# A nanobody against a thiamine pyrophosphate-binding protein

The starting design is a 113-residue nanobody modelled against a thiamine pyrophosphate-binding protein from Streptosporangium, possibly just one domain of it. Every structure and outcome here is a computed prediction, not a measurement.

Target: MDVIAARETERTPVLAEEVFAAGYDFITGVPDSHLAGFLSGLAEHPRAADRYLPGTREDNCVALAAGAYLAGATPLVFMKSAGLGTCVDALTSLALVYRVPLVLMVSWAGHDGRDVPHHNVIGGPAPAVLDALGIPVLRCRLADPAQVAERLRAALRTARSSRIPVAVLCAPEGA

Starting nanobody: DVQLVESGGGLVQPGGSLRLSCAASESISSFFIMAWYRQGPGEQRELVAVILSNGGTIYADSVKGRFTISRDNAKNMVYLLMSNLRPEDTAVYYCNRGSRRPWGQGTQVTVSS

Here is the predicted structure of the unmutated complex.
Amino acid sequence: MDVIAARETERTPVLAEEVFAAGYDFITGVPDSHLAGFLSGLAEHPRAADRYLPGTREDNCVALAAGAYLAGATPLVFMKSAGLGTCVDALTSLALVYRVPLVLMVSWAGHDGRDVPHHNVIGGPAPAVLDALGIPVLRCRLADPAQVAERLRAALRTARSSRIPVAVLCAPEGA
Amino acid sequence: DVQLVESGGGLVQPGGSLRLSCAASESISSFFIMAWYRQGPGEQRELVAVILSNGGTIYADSVKGRFTISRDNAKNMVYLLMSNLRPEDTAVYYCNRGSRRPWGQGTQVTVSS
């Protein structure tokens, strides 16, 4: 029991803590079941109390993040890969034209065909969609929170240096 | 826990104006995010406007140019000034610190001729 308790304690807040430690201070996105571990840790994190604003539409979350950046915040936007289709206009006109260094944390649903049919249509081609938009992609696995955290730090540096959006595409646990 | 009480709703004609108020039970000067949300009939609650602790503001596209969020830290108040109201703005409006539960009772805004 002690070993199990220690492992659970070590996992619970790690990614949410690393997100804030990296300097992200405005978090928005559309909740997704593949991100449940991150979102659970975020909900319990004391700094998320008034720094986390979930939305219902991915394109609105991108617009909110762009506005937050212009207001002096360092935003993180999370979504499932199926949501990328709704973000094309927001990403091209708000983020890329104004050169806003947004970081997208994207759960890669359906990358191997093991998800609902709608997710499989959009999820599989996520890297190609991001490439077509000129958005650099860093890959990671949600089963490895330390890797996710490292990718989010690297993505922030890349976004800032290039003044463009950057995506961290996260393979779901069990994919 | 801070308590937030919404007020200022009512019945208004299209094109009219209302100012909603959000009274906080304690100082809001340290709150990073204060926001207004709304929920129309049969709809999900949606974000309307955000004001950050540094004074920055963010608006939903549907209300940009018509609504103004502001805060008065001395009075522990957050306001939503709504102008050029449309029937589509009919909803219960909620104030929140970020998106924390529980939600308040809200204040009803009805735009109808």

Numbering is sequential along each chain, rather than by an antibody scheme. Target residues are always labelled "target"; all others are the nanobody's.

CDR1 and CDR3 meet the stretch from target Ala49 to Leu53, where Arg97 forms a salt bridge with target Asp50. CDR2 lies along the helix carrying target Leu64 to Ala71, and framework Leu47 rests on target Leu53 and Leu64. Each round mutates the template, the best design so far, and is compared with it.

## The loops along the target's helix and strands

Round 1. Leu52 rests on target Ala71, and Asn54 hydrogen-bonds to that residue's backbone. What do L52G and N54D do?

Result: The variant scores far below the template, with no reliable pose. Glycine removes a nonpolar side chain and aspartate cannot donate a side-chain hydrogen bond; either could matter.

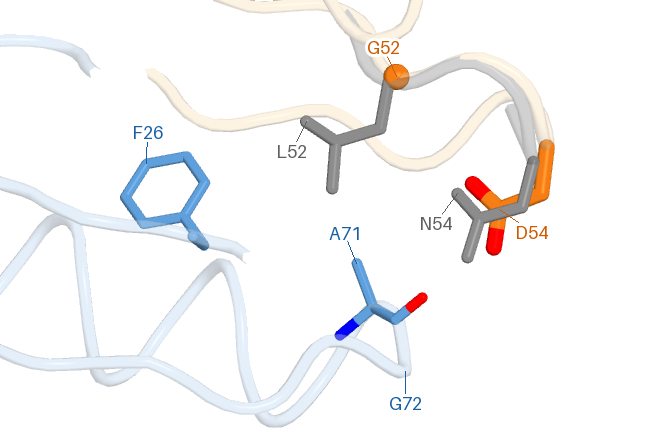
L52G and N54D overlaid on the template's pose near target Phe26 and Ala71, with old side chains gray, new ones orange and target residues blue. In every panel, a dashed line is a polar contact in that particular model; the text counts only contacts that most of the models share.

Round 2. Phe32 lies against target Arg51, its backbone bonded to target Asp50, while Ile58 covers target Leu64, Gly67 and Ala68. How do F32K and I58Y fare?

Result: They score far below the template, and the placement is uncertain. Lysine may be unwelcome beside an arginine, or tyrosine may fit the helix poorly.

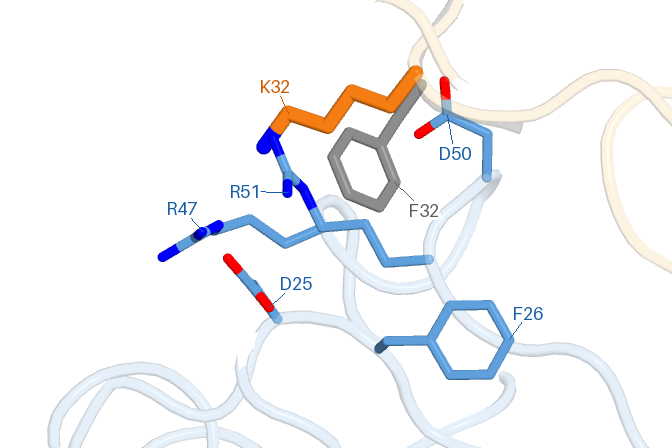
F32K overlaid on the template's pose near target Asp50 and Arg51.

Round 3. Arg97 pairs with target Asp50, and Gly98 grazes target Leu53. What follows from R97K and G98Q?

Result: The pair scores far below, without a dependable model. Lysine keeps the charge but perhaps not the geometry, and glutamine may crowd the loop.

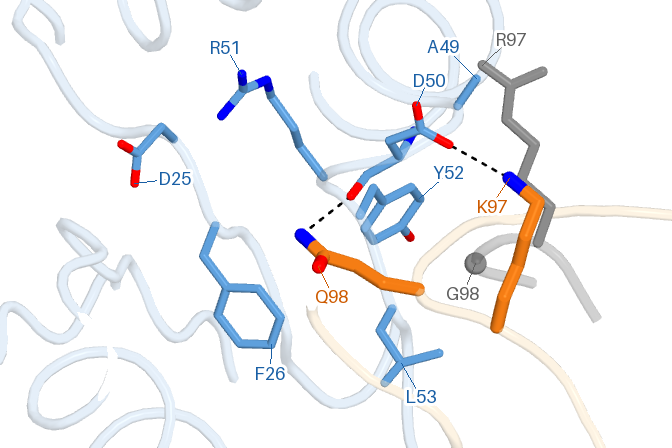
R97K and G98Q near target Asp50 and Leu53.

Round 4. Phe32 contacts target Asp50 and Arg51, and Ser99 hydrogen-bonds to the backbone of target Tyr52. What about F32A with S99R?

Result: This design scores below the template and has no settled pose. Losing the ring or the serine's bond could be responsible.

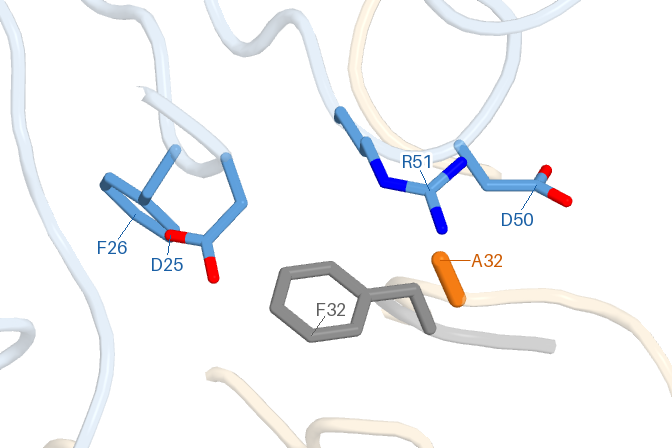
F32A near target Phe26 and Arg51.

Round 5. Phe32 sits on target Arg51, and Val50 brushes target Leu53. How do F32D and V50A compare?

Result: They score below, with no trustworthy placement. Aspartate could pair with target Arg51 but also nears target Asp50, and both mutations remove nonpolar surface.

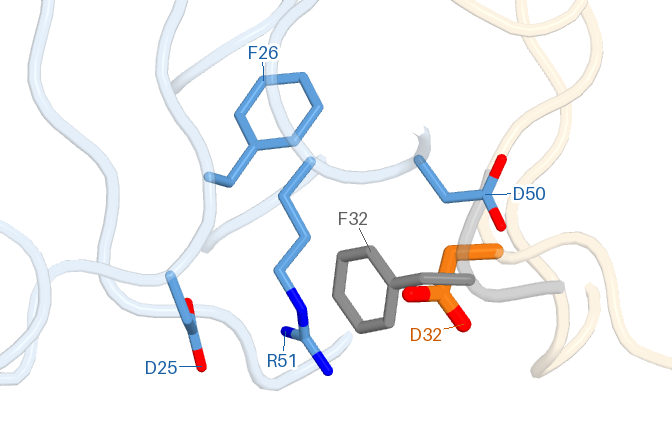
F32D near target Asp50 and Arg51.

Round 6. Phe31 just reaches target Asp50, and Asn54 bonds to target Ala71's backbone. What happens with F31L and N54Y?

Result: The variant scores below the template, its pose unresolved. A bulky ring may not reproduce asparagine's bond, though F31L could also contribute.

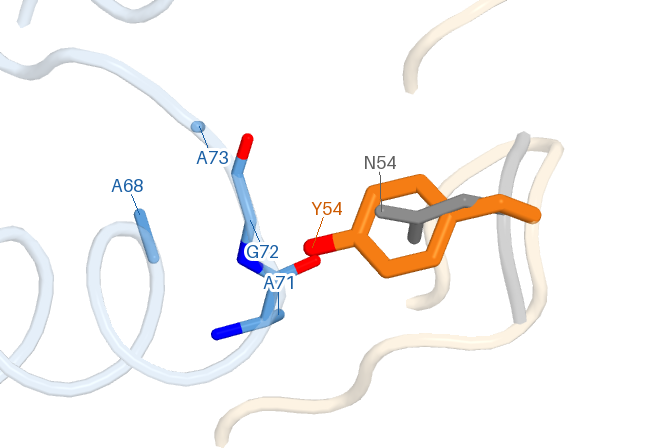
N54Y overlaid on the template's pose near target Ala71 and Gly72.

## Target Leu53, Leu64 and their neighbours

Round 7. Val50 skims target Leu53, and Ile58 spans target Leu64, Gly67 and Ala68. What do V50I and I58R bring?

Result: The design scores about level, so the template stays. Ile50 reaches target Leu64, and Arg58 lies on target Ala63 and Leu64. Arginine's hydrocarbon stem may stand in for isoleucine.

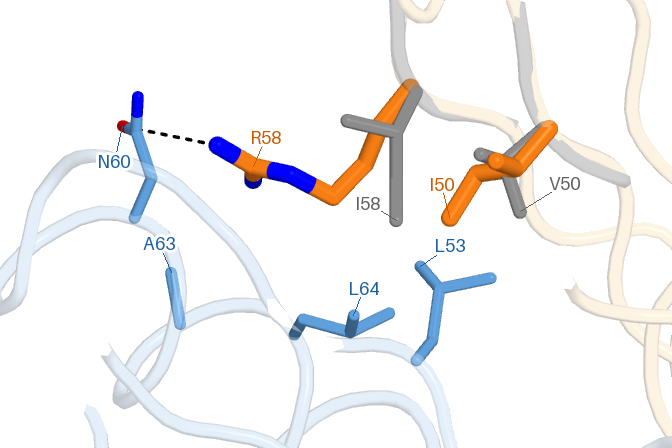
V50I and I58R near target Leu53 and Leu64, with the old binder overlaid on the new pose.

Round 8. Ile33 contacts target Phe26, Asp50, Arg51 and Leu53, while Ser99 bonds to target Tyr52's backbone. How do I33M and S99F fare?

Result: They score above the template and are carried forward. Met33 keeps those neighbours and adds target Tyr52, Phe99 rests on target Pro54, and Arg100 gains a bond to target His45's backbone. Broader nonpolar contact plausibly outweighs the lost serine bond.

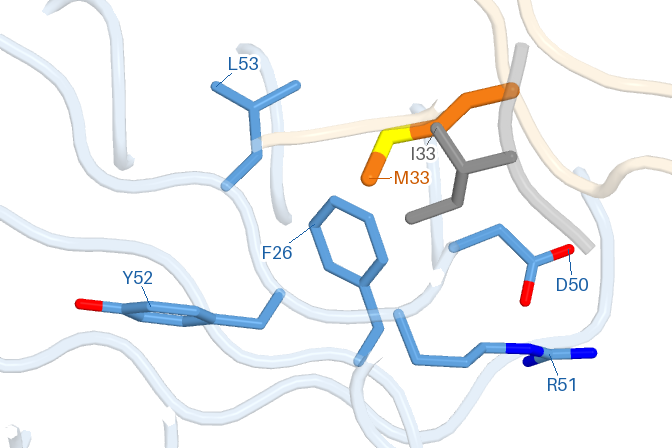
I33M among target Phe26, Arg51, Tyr52 and Leu53.

Round 9. Met33 spans target Phe26 and Asp50 through Leu53, and Phe99 covers target Pro54. What do M33I and F99A do?

Result: The pair scores below the template. Ala99 still meets target Pro54, but Ile33 retains only target Phe26 and Leu53. Val50 leaves target Leu64, and Asp61 loses a salt bridge with target Arg57. The shorter side chains probably fill the site less well.

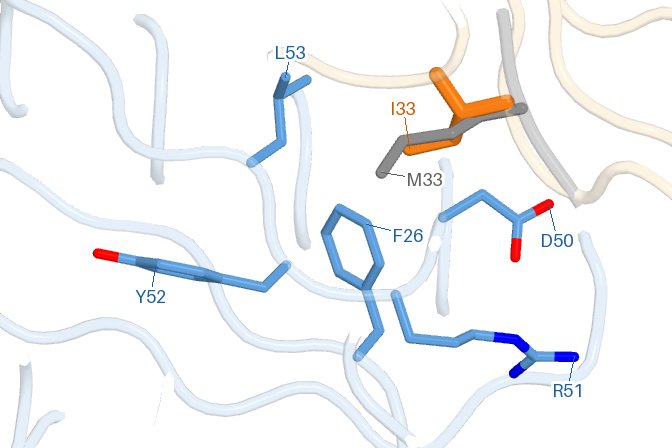
M33I among target Phe26, Arg51 and Leu53.

Round 10. Leu52 touches target Gly67 and Ile58 target Leu64, while Arg100 rests on target Ala49 and bonds to target His45. What follows from L52T, I58Y and R100Y?

Result: The variant scores far below and cannot be placed reliably. Tyr58 features in another loss, but the smaller Thr52 or the missing arginine could equally be to blame.

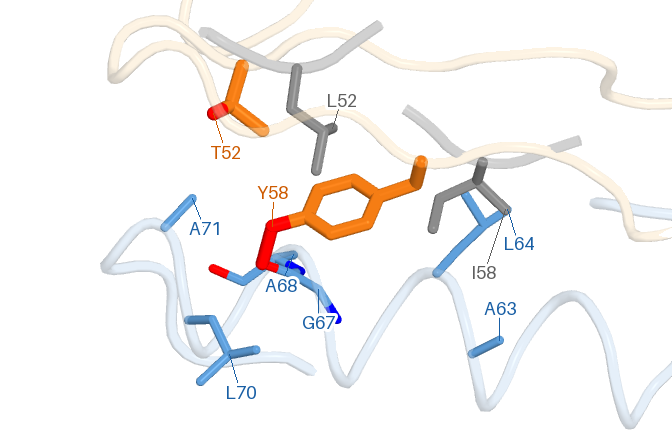
L52T and I58Y along target Leu64, Gly67 and Ala71.

Round 11. Phe32 now nestles among target Phe26, Asp50, Arg51, Ala68, Ala71 and Ala73, and Ile58 touches target Leu64. What about F32L with I58F?

Result: The two designs score about alike, and the template stands. Leu32 keeps only target Phe26, and Phe58 stays on target Leu64. Phe99 gains a backbone bond to target Ala49 as Arg100 loses its bond to target His45. The contacts do not explain why so much loss at position 32 is tolerated.

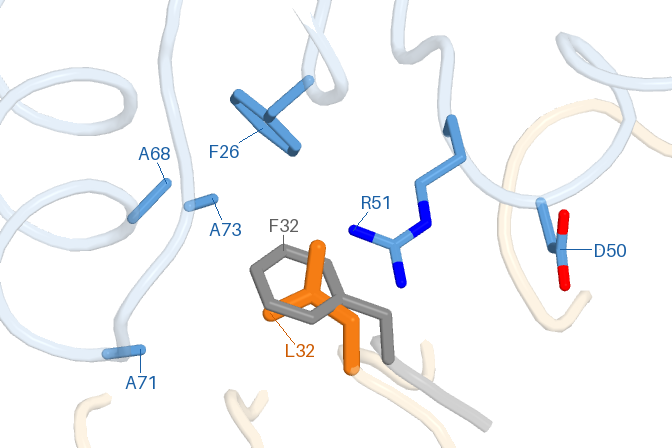
F32L among target Phe26, Arg51 and Ala71.

Round 12. Phe31 grazes target Asp50, Gly56 has no lasting contact, and Ile58 rests on target Leu64. How do F31Y, G56A and I58L compare?

Result: This design scores above and becomes the template. Leu58 reaches target Asn60, Ala63 and Leu64, Leu52 gains target Leu64 and Ala68, and Asp61 is no longer close to the like-charged target Asp59. Tyr31 and Ala56 add no contact. A snugger fit on the helix may explain the gain, though no mutation is isolated.

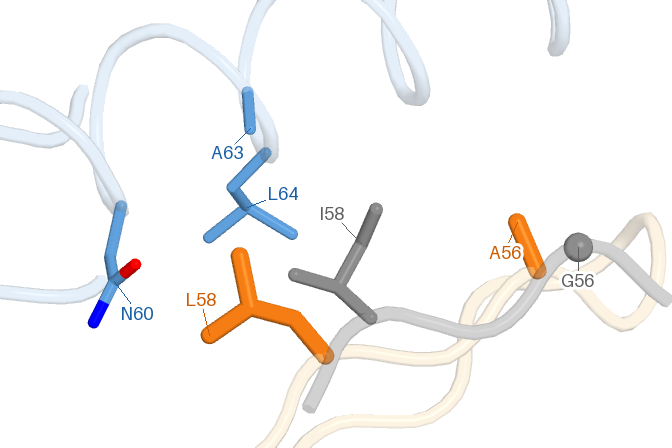
G56A and I58L near target Asn60, Ala63 and Leu64.

Round 13. Met33 covers target Phe26 and Asp50 through Leu53; Leu58 covers target Asn60, Ala63 and Leu64. What happens with M33I and L58I?

Result: Together they score far below the template. Ile33 loses target Tyr52, and Ile58 keeps only target Leu64. Leu52 slips off target Leu64, Arg100 loses target His45 and Ala49, and Asp61 nears target Asp59 again. Both reversals of Met33 accompany losses, suggesting that its reach matters.

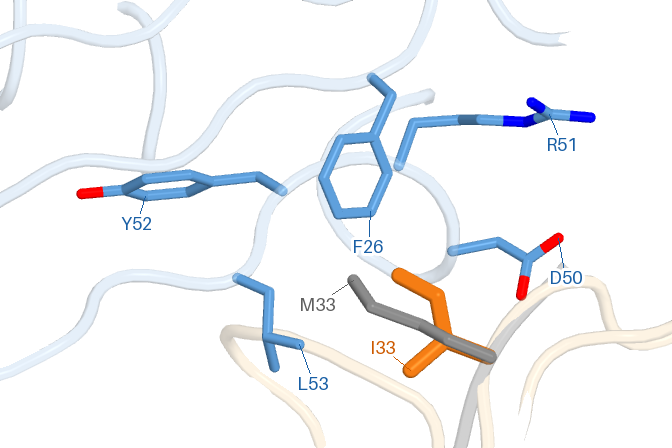
M33I near target Arg51, Tyr52 and Leu53.

## Around target Phe26, Asp50 and the helix

Round 14. Phe32 sits among target Phe26, Arg51, Ala68, Ala71 and Ala73, and Arg97 touches target Ala49 and pairs with target Asp50. What do F32Y and R97F do?

Result: The variant scores far below. Tyr32 bonds to target Ala68's backbone but no longer nestles against the alanines, and Phe97 only brushes target Ala49 and Asp50. The lost salt bridge and a hydroxyl in a nonpolar hollow are both plausible costs.

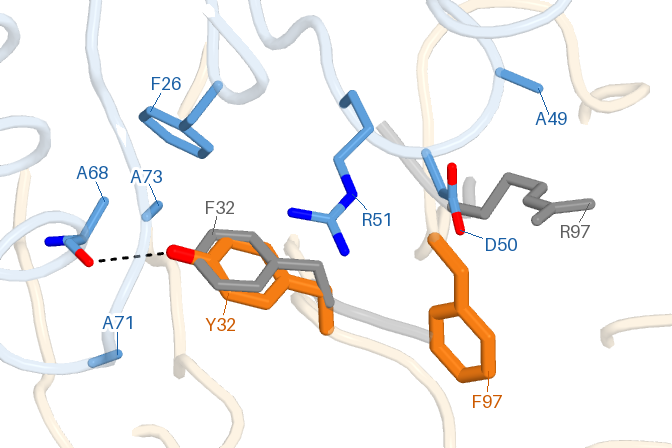
F32Y and R97F near target Phe26, Asp50 and Ala68.

Round 15. Phe32 fills that same hollow, and Arg100 contacts target His45 and Ala49. How do F32K and R100W fare?

Result: They score far below the template, leaving no credible pose. Burying lysine would likely be costly, and tryptophan may not replace arginine's hydrogen bond.

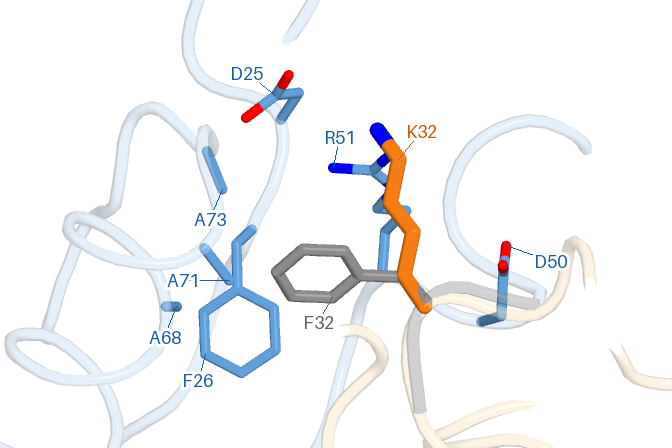
F32K overlaid on the template's pose near target Phe26, Arg51 and Ala71.

Round 16. Leu52 lies on target Leu64, Gly67 and Ala68, and Arg101 forms a salt bridge with target Glu44. What follows from L52Y and R101K?

Result: The pair scores above the template and is kept, although Lys101 makes no lasting contact. Tyr52 covers target Phe26, Gly67, Ala68 and Ala71 and hydrogen-bonds to target Leu64's backbone, while Leu47 gains target Leu64. The helix's small residues probably leave room for a flat ring.

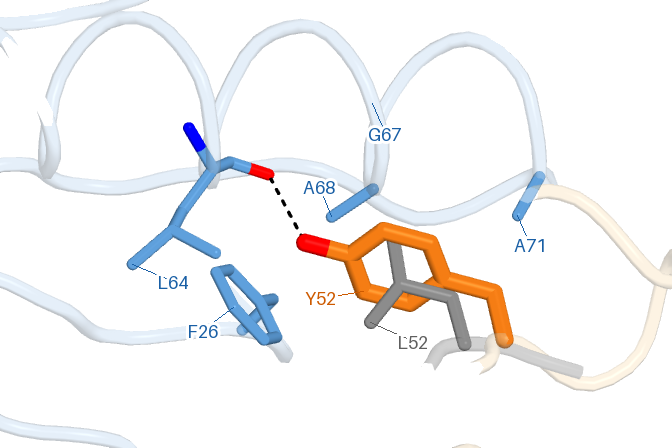
L52Y against target Phe26, Leu64, Gly67 and Ala71.

Round 17. Ser30 skims target Asp50, and Leu58 now touches only target Leu64. What about S30D with L58I?

Result: The design scores above the template and replaces it. Asp30 has no steady contact, and Ile58 meets target Ala63 and Leu64. Tyr59 and Phe99 gain backbone bonds to target Asn60 and Ala49, respectively. However, Phe32 loses its bond to target Asp50, and Asp61 nears target Asp59. The contrast with round 13 suggests that the preference at position 58 depends on the surrounding residues.

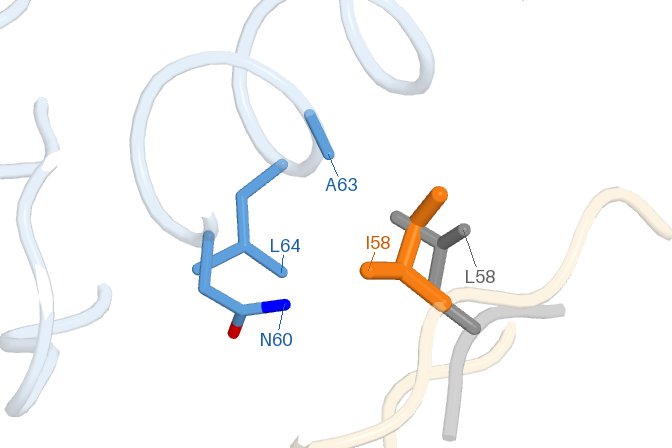
L58I near target Asn60, Ala63 and Leu64.

## What the target wants

The round 17 design is the best overall and scores far above the start, with a confidently predicted interface. It carries S30D, F31Y, I33M, L52Y, G56A, S99F and R101K.

Final nanobody: DVQLVESGGGLVQPGGSLRLSCAASESISDYFMMAWYRQGPGEQRELVAVIYSNGATIYADSVKGRFTISRDNAKNMVYLLMSNLRPEDTAVYYCNRGFRKPWGQGTQVTVSS

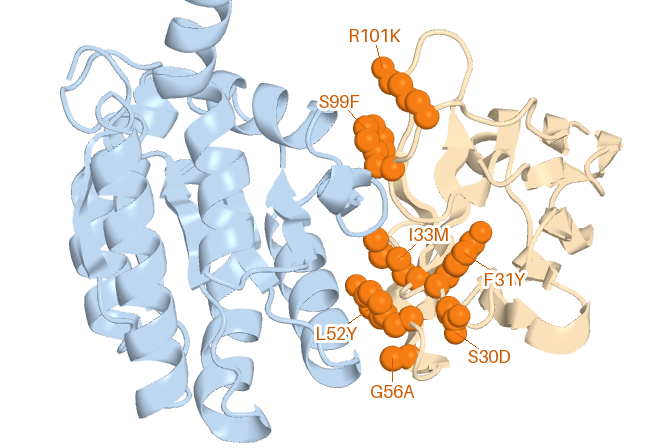
The final complex, with the target pale blue, the nanobody pale orange and side chains that differ from the start as orange spheres.

The predictions favor a largely nonpolar interface, though mutations always came in groups, so individual preferences are inferences. Phe32 fills the hollow between target Phe26, Arg51 and the alanines, and flexible Met33 reaches target Leu53. Tyr52 lays a ring along the helix, and Phe99 covers target Tyr52 and Pro54. Leu47 and a leucine or isoleucine at position 58 cover target Leu64.

Among polar contacts, the predictions favor keeping Arg97 against target Asp50 and Asn54 against the backbone at the helix's end. They argue against a charged or tiny residue at position 32, a small one at 52, isoleucine in place of Met33, tyrosine at 58 and aromatic replacements for Arg97 or Arg100.